The target is a DNA-binding protein, or possibly one domain of it, with this sequence: MTASEDGIERRLAAVADGTADRDAVDRWAGELLRDDAREWDEVSVWALDLLHGIDLRPGPGEPYLHDAEQVRGWLAEYRHRRAQGGGETGQRGSGGGAGRSRRT

The starting design is a 75-residue minibinder with this sequence: SELEIIEELFEENVEELKELAKDDPGAAAYNAIQLLKNNGVDFKKVSAEDIIEIGKEKGIDFDEDKVFLLVRLLQ

The two are predicted to dock like this:
Amino acid sequence: MTASEDGIERRLAAVADGTADRDAVDRWAGELLRDDAREWDEVSVWALDLLHGIDLRPGPGEPYLHDAEQVRGWLAEYRHRRAQGGGETGQRGSGGGAGRSRRT
Amino acid sequence: SELEIIEELFEENVEELKELAKDDPGAAAYNAIQLLKNNGVDFKKVSAEDIIEIGKEKGIDFDEDKVFLLVRLLQ
Repeated sequence: MTASEDGIERRLAAVADGTADRDAVDRWAGELLRDDAREWDEVSVWALDLLHGIDLRPGPGEPYLHDAEQVRGWLAEYRHRRAQGGGETGQRGSGGGAGRSRRT
Repeated sequence: SELEIIEELFEENVEELKELAKDDPGAAAYNAIQLLKNNGVDFKKVSAEDIIEIGKEKGIDFDEDKVFLLVRLLQ
């Protein structure tokens, strides 16, 4: 539960502002997605998947695959989904019926 | 087989993928997965481990975490 809904929002915002270390955000999200002991709701998995590719580029010298405007759109969508009833799911996966994804 | 198709696609593009992987192993993973997707590879029949191993056999050093991520998104 330590990777809270707030932690995801803060990192989306920091990427959108250009203040985030995208390599660090990628590693943070990847570790959370690989953690089989954690249970994530559907909104969290969606957002973590986006953050876990945030450092991707199509090639050397190319811009990041996702620019700040696109990430700002993701942040707005994340906030929207949380307001609809994805709130604090610290009661552990009950909200939107989201389960944890297990990764191979 | 899917693995033979992947091996052939990687061999046809081996120089580009190797060069890309030297500079950006994540971009190499992205481009390799796009190559496979664009050529109709069925990701339900192959694993990220298979893709990584074929790449290693050809000297392509993918970012392995990115291969796992990208394959998962396509399954």

The site on the target combines the helical residues D26, L33, R34 and D49 with the loop residues H52, G53, D55, L56, R57, P58, G59, P60 and L65. All structures here are predicted, and every effect on binding is a computed judgement of the interface, not a measurement. Each mutant is made from the best design so far, called the baseline, and compared with it. The first baseline is the starting design, which cannot be placed on the target with confidence.

The first mutant is D65Q, which swaps an acid in binder helix 4 for a neutral amide. Without a reliable pose, D65 has no known partners. With D65Q, the binder is predicted to grip the target worse. Its placement is still uncertain, so contacts cannot explain the drop, and the mutation is discarded.

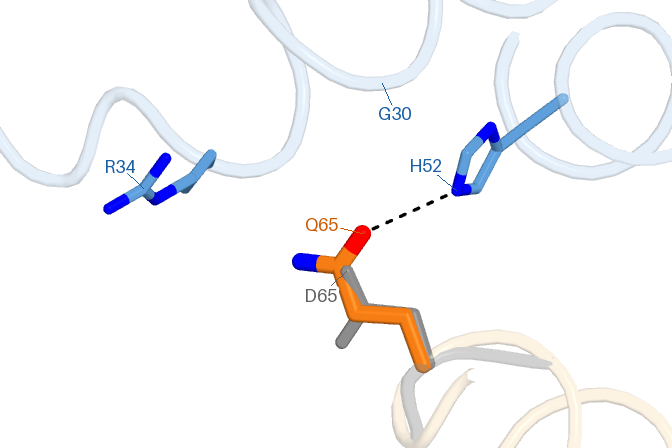
D65Q is shown with target G30, R34 and H52, with the old side chain in gray, the new one in orange and target residues in blue. In every panel, a dashed line is a polar contact in that particular model; the text counts only contacts that most of the models share.

L20Q puts a polar side chain in place of a helix 1 leucine whose contacts are likewise unknown. Predicted binding for this variant is weaker than that of the baseline, so L20 stays. No dependable pose emerges, and a cost from losing hydrophobic surface is only a guess.

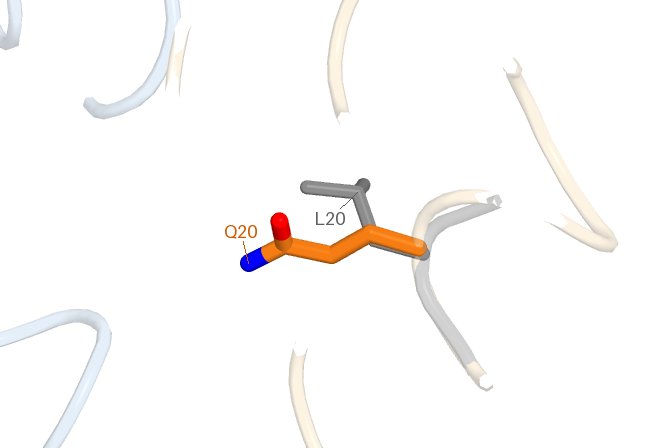
L20Q is shown with the old binder laid onto the new pose and no target residue close enough to draw.

R72D reverses a charge in helix 4, where the arginine has no assignable partner. The modelled interface is likely on a level with that of the baseline, which is retained. D72 makes no consistent contact with the target.

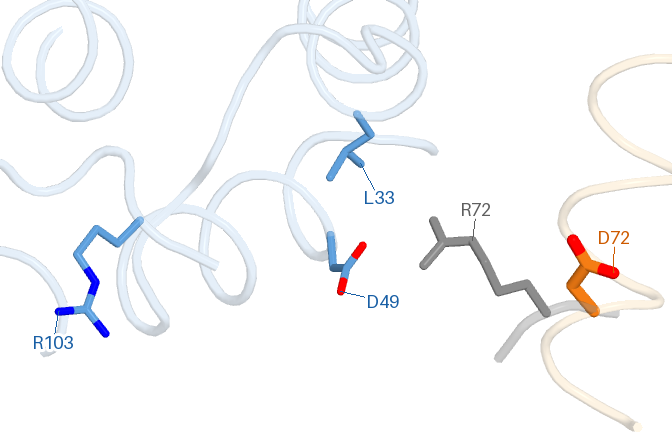
R72D is shown with target L33, D49 and R103.

L20I and D65I together put a β-branched hydrophobic residue at two positions with undefined contacts. Carrying both, the binder forms a weaker predicted interaction than the baseline does, and neither is kept. The pose remains unresolved, and the two effects cannot be separated.

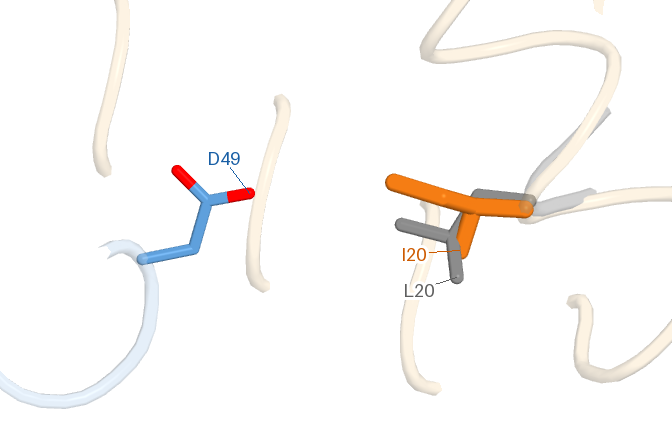
L20I is shown with target D49.

K66T replaces a long, positive side chain in helix 4, its partners unknown, with a short polar one. The binder is expected to hold the target less well, so K66 stays. Threonine suits helices less than lysine does and cannot form a salt bridge, but there is no trustworthy pose to show whether either matters.

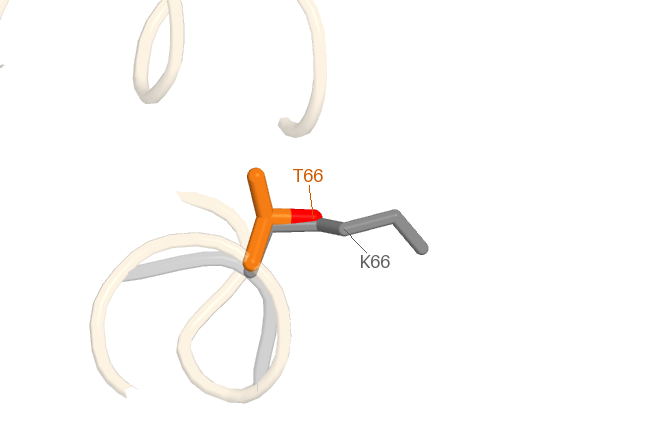
K66T is shown with no target residue within drawing range.

F68T and L69H make two adjacent hydrophobic positions in helix 4 more polar. Neither original residue can be assigned a contact. Computed binding for the double mutant is weaker than the baseline's, and it is set aside. Its placement is unreliable too, so any lost packing could lie within the binder or against the target.

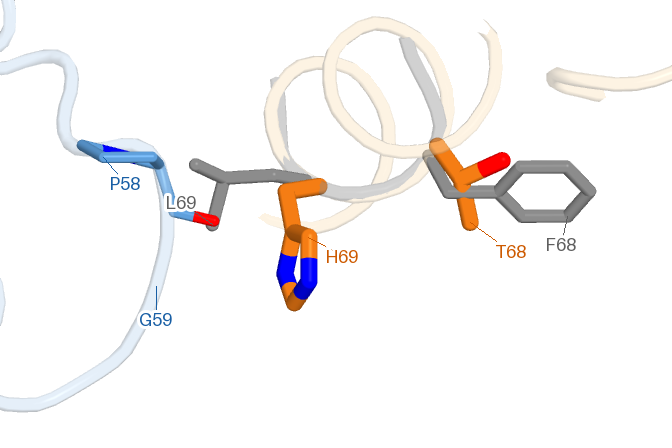
F68T and L69H are shown with target P58 and G59.

L20F with R72A enlarges the helix 1 leucine and trims the helix 4 arginine, both still without defined partners. The predicted interface is likely worse than that of the baseline, and the pair is dropped. With no settled pose, the cause stays open.

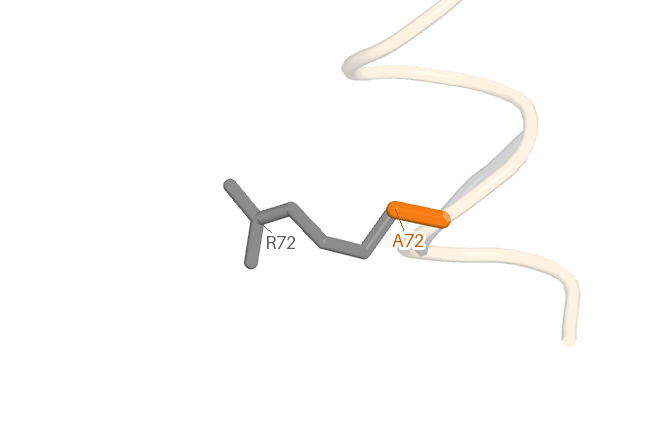
R72A is shown with no target residue near enough to include.

R72H exchanges the same arginine for a shorter, mostly neutral ring. Carrying it, the binder forms a weaker modelled interaction than the baseline does, so R72 stays. H72 has no reliable contacts to interpret, and charge alone is a poor explanation, since R72D comes out about even.

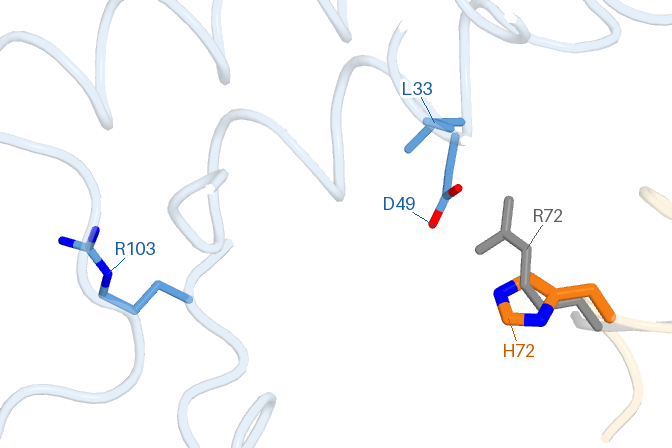
R72H is shown with target L33, D49 and R103.

L20E introduces an acid at the helix 1 leucine, whose contacts remain unknown. With L20E, the predicted grip on the target is worse, and the baseline stands. The pose is again uncertain, but alongside L20Q the result suggests that position 20 tolerates polar side chains poorly.

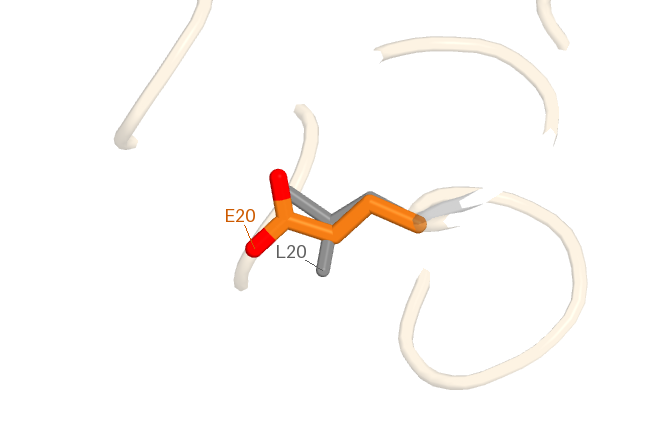
L20E is shown with no target residue close enough to draw.

L74N places a small amide near the end of helix 4, replacing a leucine with no assignable contacts. Predicted binding for this variant is far stronger than that of the baseline, and it becomes the new baseline. The binder now has a defined pose, yet N74 makes no lasting contact with the target, so the effect appears indirect. The leucine may favor a competing arrangement of the helix or the complex, although the contacts do not establish this.

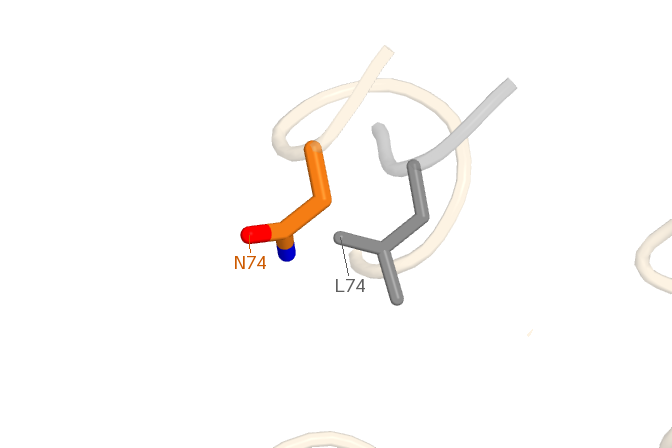
L74N is shown with no target residue within drawing range.

A27S adds a hydroxyl to a helix 2 alanine that only grazes target R57, P58 and G59. The computed interface is likely equal to that of the L74N baseline, and the mutation is not carried forward. S27 forms a hydrogen bond to the backbone of target R57, which may do no more than repay the cost of taking both polar groups out of water.

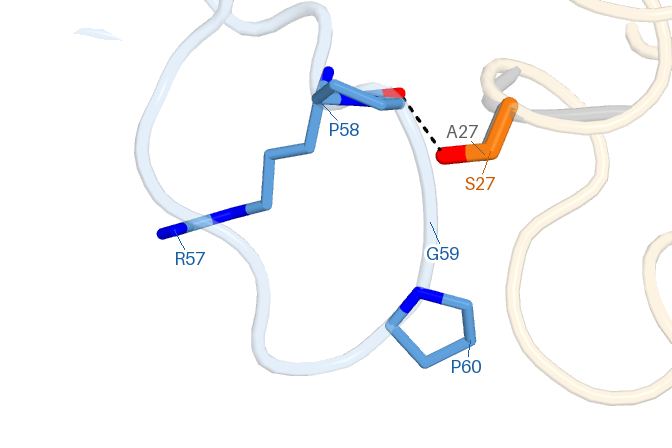
A27S is shown with target R57, P58, G59 and P60.

R72H is now tried in the L74N background, where binder R72 forms a salt bridge with target D49. The resulting interaction is predicted to be weaker than the baseline's, and R72 is kept. H72 hardly reaches D49. Binder K66 also loses its hydrogen bond to the backbone of target H52, and binder L69 no longer rests against D49. In this pose, histidine probably lacks the length and charge to pair with the aspartate.

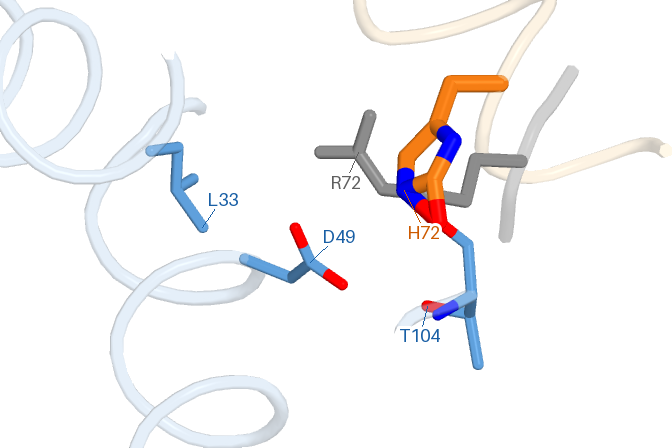
R72H is shown with target L33, D49 and T104.

L69F enlarges a helix 4 leucine that sits against target D49 and H52. With L69F, the binder is modelled as gripping the target worse, so the leucine stays. F69 lies against target H52, G53 and L56, and binder A27 settles onto target G59, but the hydrogen bond from binder K66 to the H52 backbone disappears. The ring seems to shift the fit away from D49, and its new contacts apparently do not compensate.

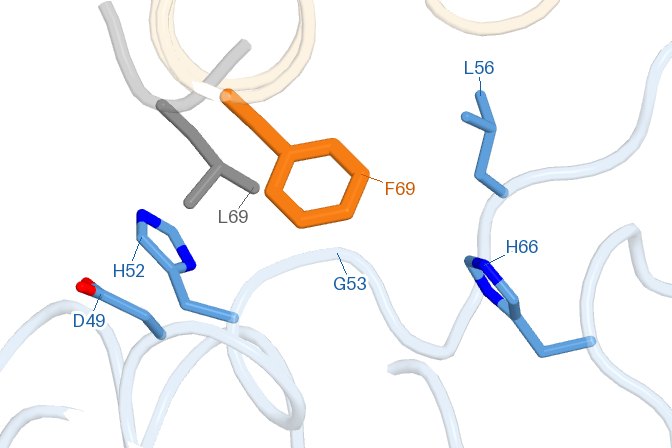
L69F is shown with target D49, H52, G53, L56 and H66.

N31E and L73F arrive together. In helix 2, N31 hydrogen-bonds to the backbone of target P58, while in helix 4, L73 leans on target D49. Predicted binding is far weaker than that of the baseline, and both are rejected. The binder can no longer be placed reliably. Glutamate cannot donate a hydrogen bond to a backbone carbonyl as asparagine can, and phenylalanine may crowd D49, so either or both could be responsible.

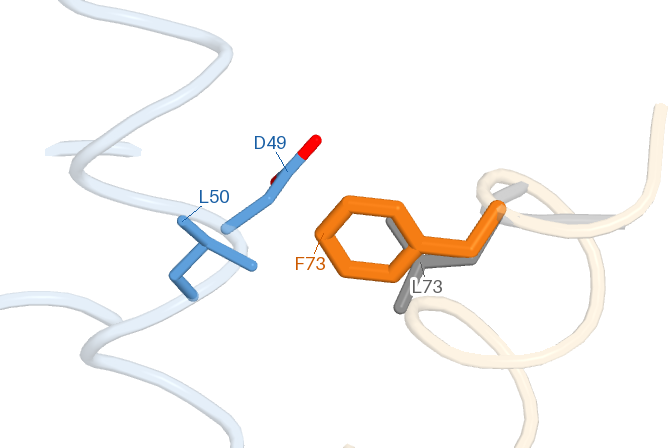
L73F is shown with target D49 and L50, with the variant laid onto the earlier design's pose.

D23E and L73K lengthen a helix 1 acid that touches target P60 and put a positive charge in place of the leucine beside target D49. The modelled interface is likely better than that of the baseline, and both mutations join L74N in the new baseline. E23 still rests on P60, while K73 hydrogen-bonds to the backbone of D49. Lysine plausibly suits this acidic spot, though neither mutation is tested alone. Binder K66 loses its bond to the target H52 backbone, and binder L69 its packing against D49. The same losses accompany R72H, so they do not by themselves decide an outcome.

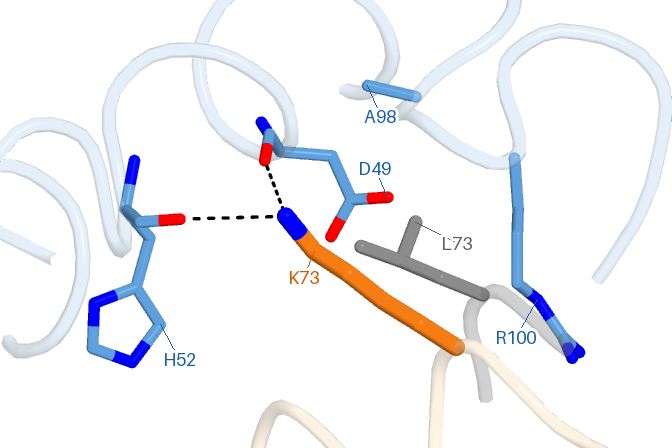
L73K is shown with target D49, H52, A98 and R100.

Y30M with K73Y replaces a helix 2 ring lying against target P58 and L65, along with the lysine bonded to the target D49 backbone. Carrying this pair, the binder forms a far weaker predicted interaction, and the baseline is unchanged. M30 contacts target R57, P58 and L65, whereas Y73 gives up the hydrogen bond and only brushes target L56 and H66. Binder L70 gains contact with target L56, and binder L20 leaves target P60. Changes this widespread suggest that the binder shifts on the site, but they cannot be pinned on one mutation.

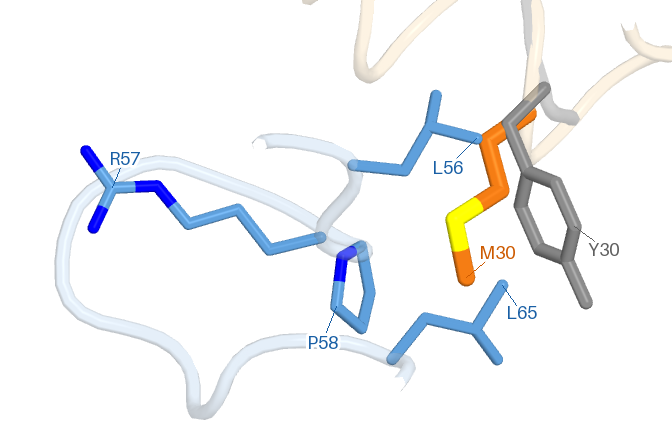
Y30M is shown with target L56, R57, P58 and L65.

D65W puts a large aromatic side chain where a helix 4 aspartate lightly touches target R34 and H52. With D65W, the binder is expected to hold the target less well, and D65 stays. W65 hydrogen-bonds to target D26 and spreads over target G30, E31, R34 and H52, so the added contacts do not explain the decline. Removing an acid near R34 may be the cost, which would also fit D65Q and the double mutant containing D65I.

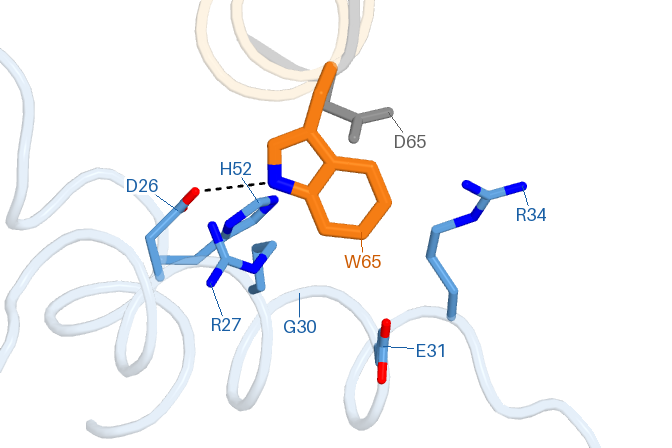
D65W is shown with target D26, R27, G30, E31, R34 and H52.

L20M exchanges the helix 1 leucine, which rests against target P60, for a longer, unbranched hydrophobic residue. Computed binding for this variant is stronger than that of the baseline, and the mutation is kept. M20 maintains the contact with P60, and binder D24 now meets that proline as well. Methionine may fit the ring more easily while preserving the nonpolar character that glutamine and glutamate lack. Isoleucine and phenylalanine are harder to judge, as both appear only in double mutants without a reliable pose.

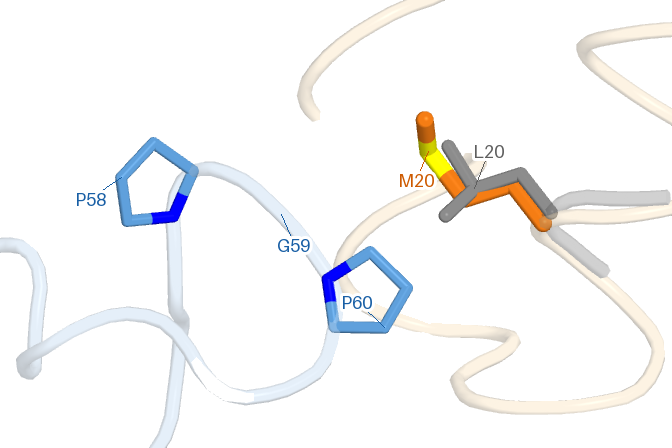
L20M is shown with target P58, G59 and P60.

The best design overall carries L20M, D23E, L73K and L74N: SELEIIEELFEENVEELKEMAKEDPGAAAYNAIQLLKNNGVDFKKVSAEDIIEIGKEKGIDFDEDKVFLLVRKNQ

Its interface is modelled with confidence, and its predicted binding is far better than that of the starting design.

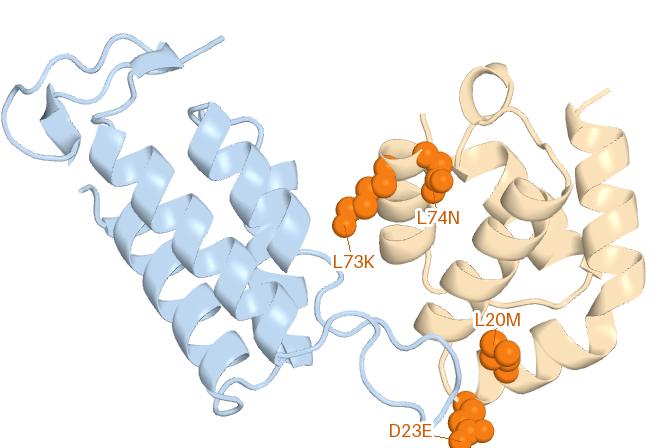
The whole final complex is shown with the target in pale blue, the binder in pale orange and the side chains that differ from the start as orange spheres.

The predictions favor a binder that meets two chemically different parts of this target. The first is the target loop from P58 to P60, together with target L65, which takes mainly close packing. Binder M20, E23 and D24 gather around P60, with a flexible hydrophobic side chain preferred at position 20. In binder helix 2, a small residue at 27 fits against target G59, with serine offering no predicted advantage over alanine. The ring of binder Y30 covers target P58 and L65, and the amide of binder N31 bonds to the P58 backbone.

The second part is largely charged, and the predictions favor complementary side chains along binder helix 4. Binder D65 pairs with target R34, while binder K66 bridges target D26 and D55 and lies against target L56. Binder R72 forms a salt bridge with target D49, and binder K73 bonds to that residue's backbone. Leucine is preferred to phenylalanine at binder position 69, against target H52. Asparagine is strongly preferred to leucine at position 74, even without a steady contact.

The predictions argue against polar residues at binder position 20, losing the acid at 65, threonine at 66 and histidine at 72. With less certainty, because the evidence comes from paired mutations, they also discourage aromatic residues at 73 and replacing Y30 or N31. Extra bulk at 65 or 69 reaches more of the target yet lowers predicted binding, so matching charge and size appears to matter more here than adding contacts.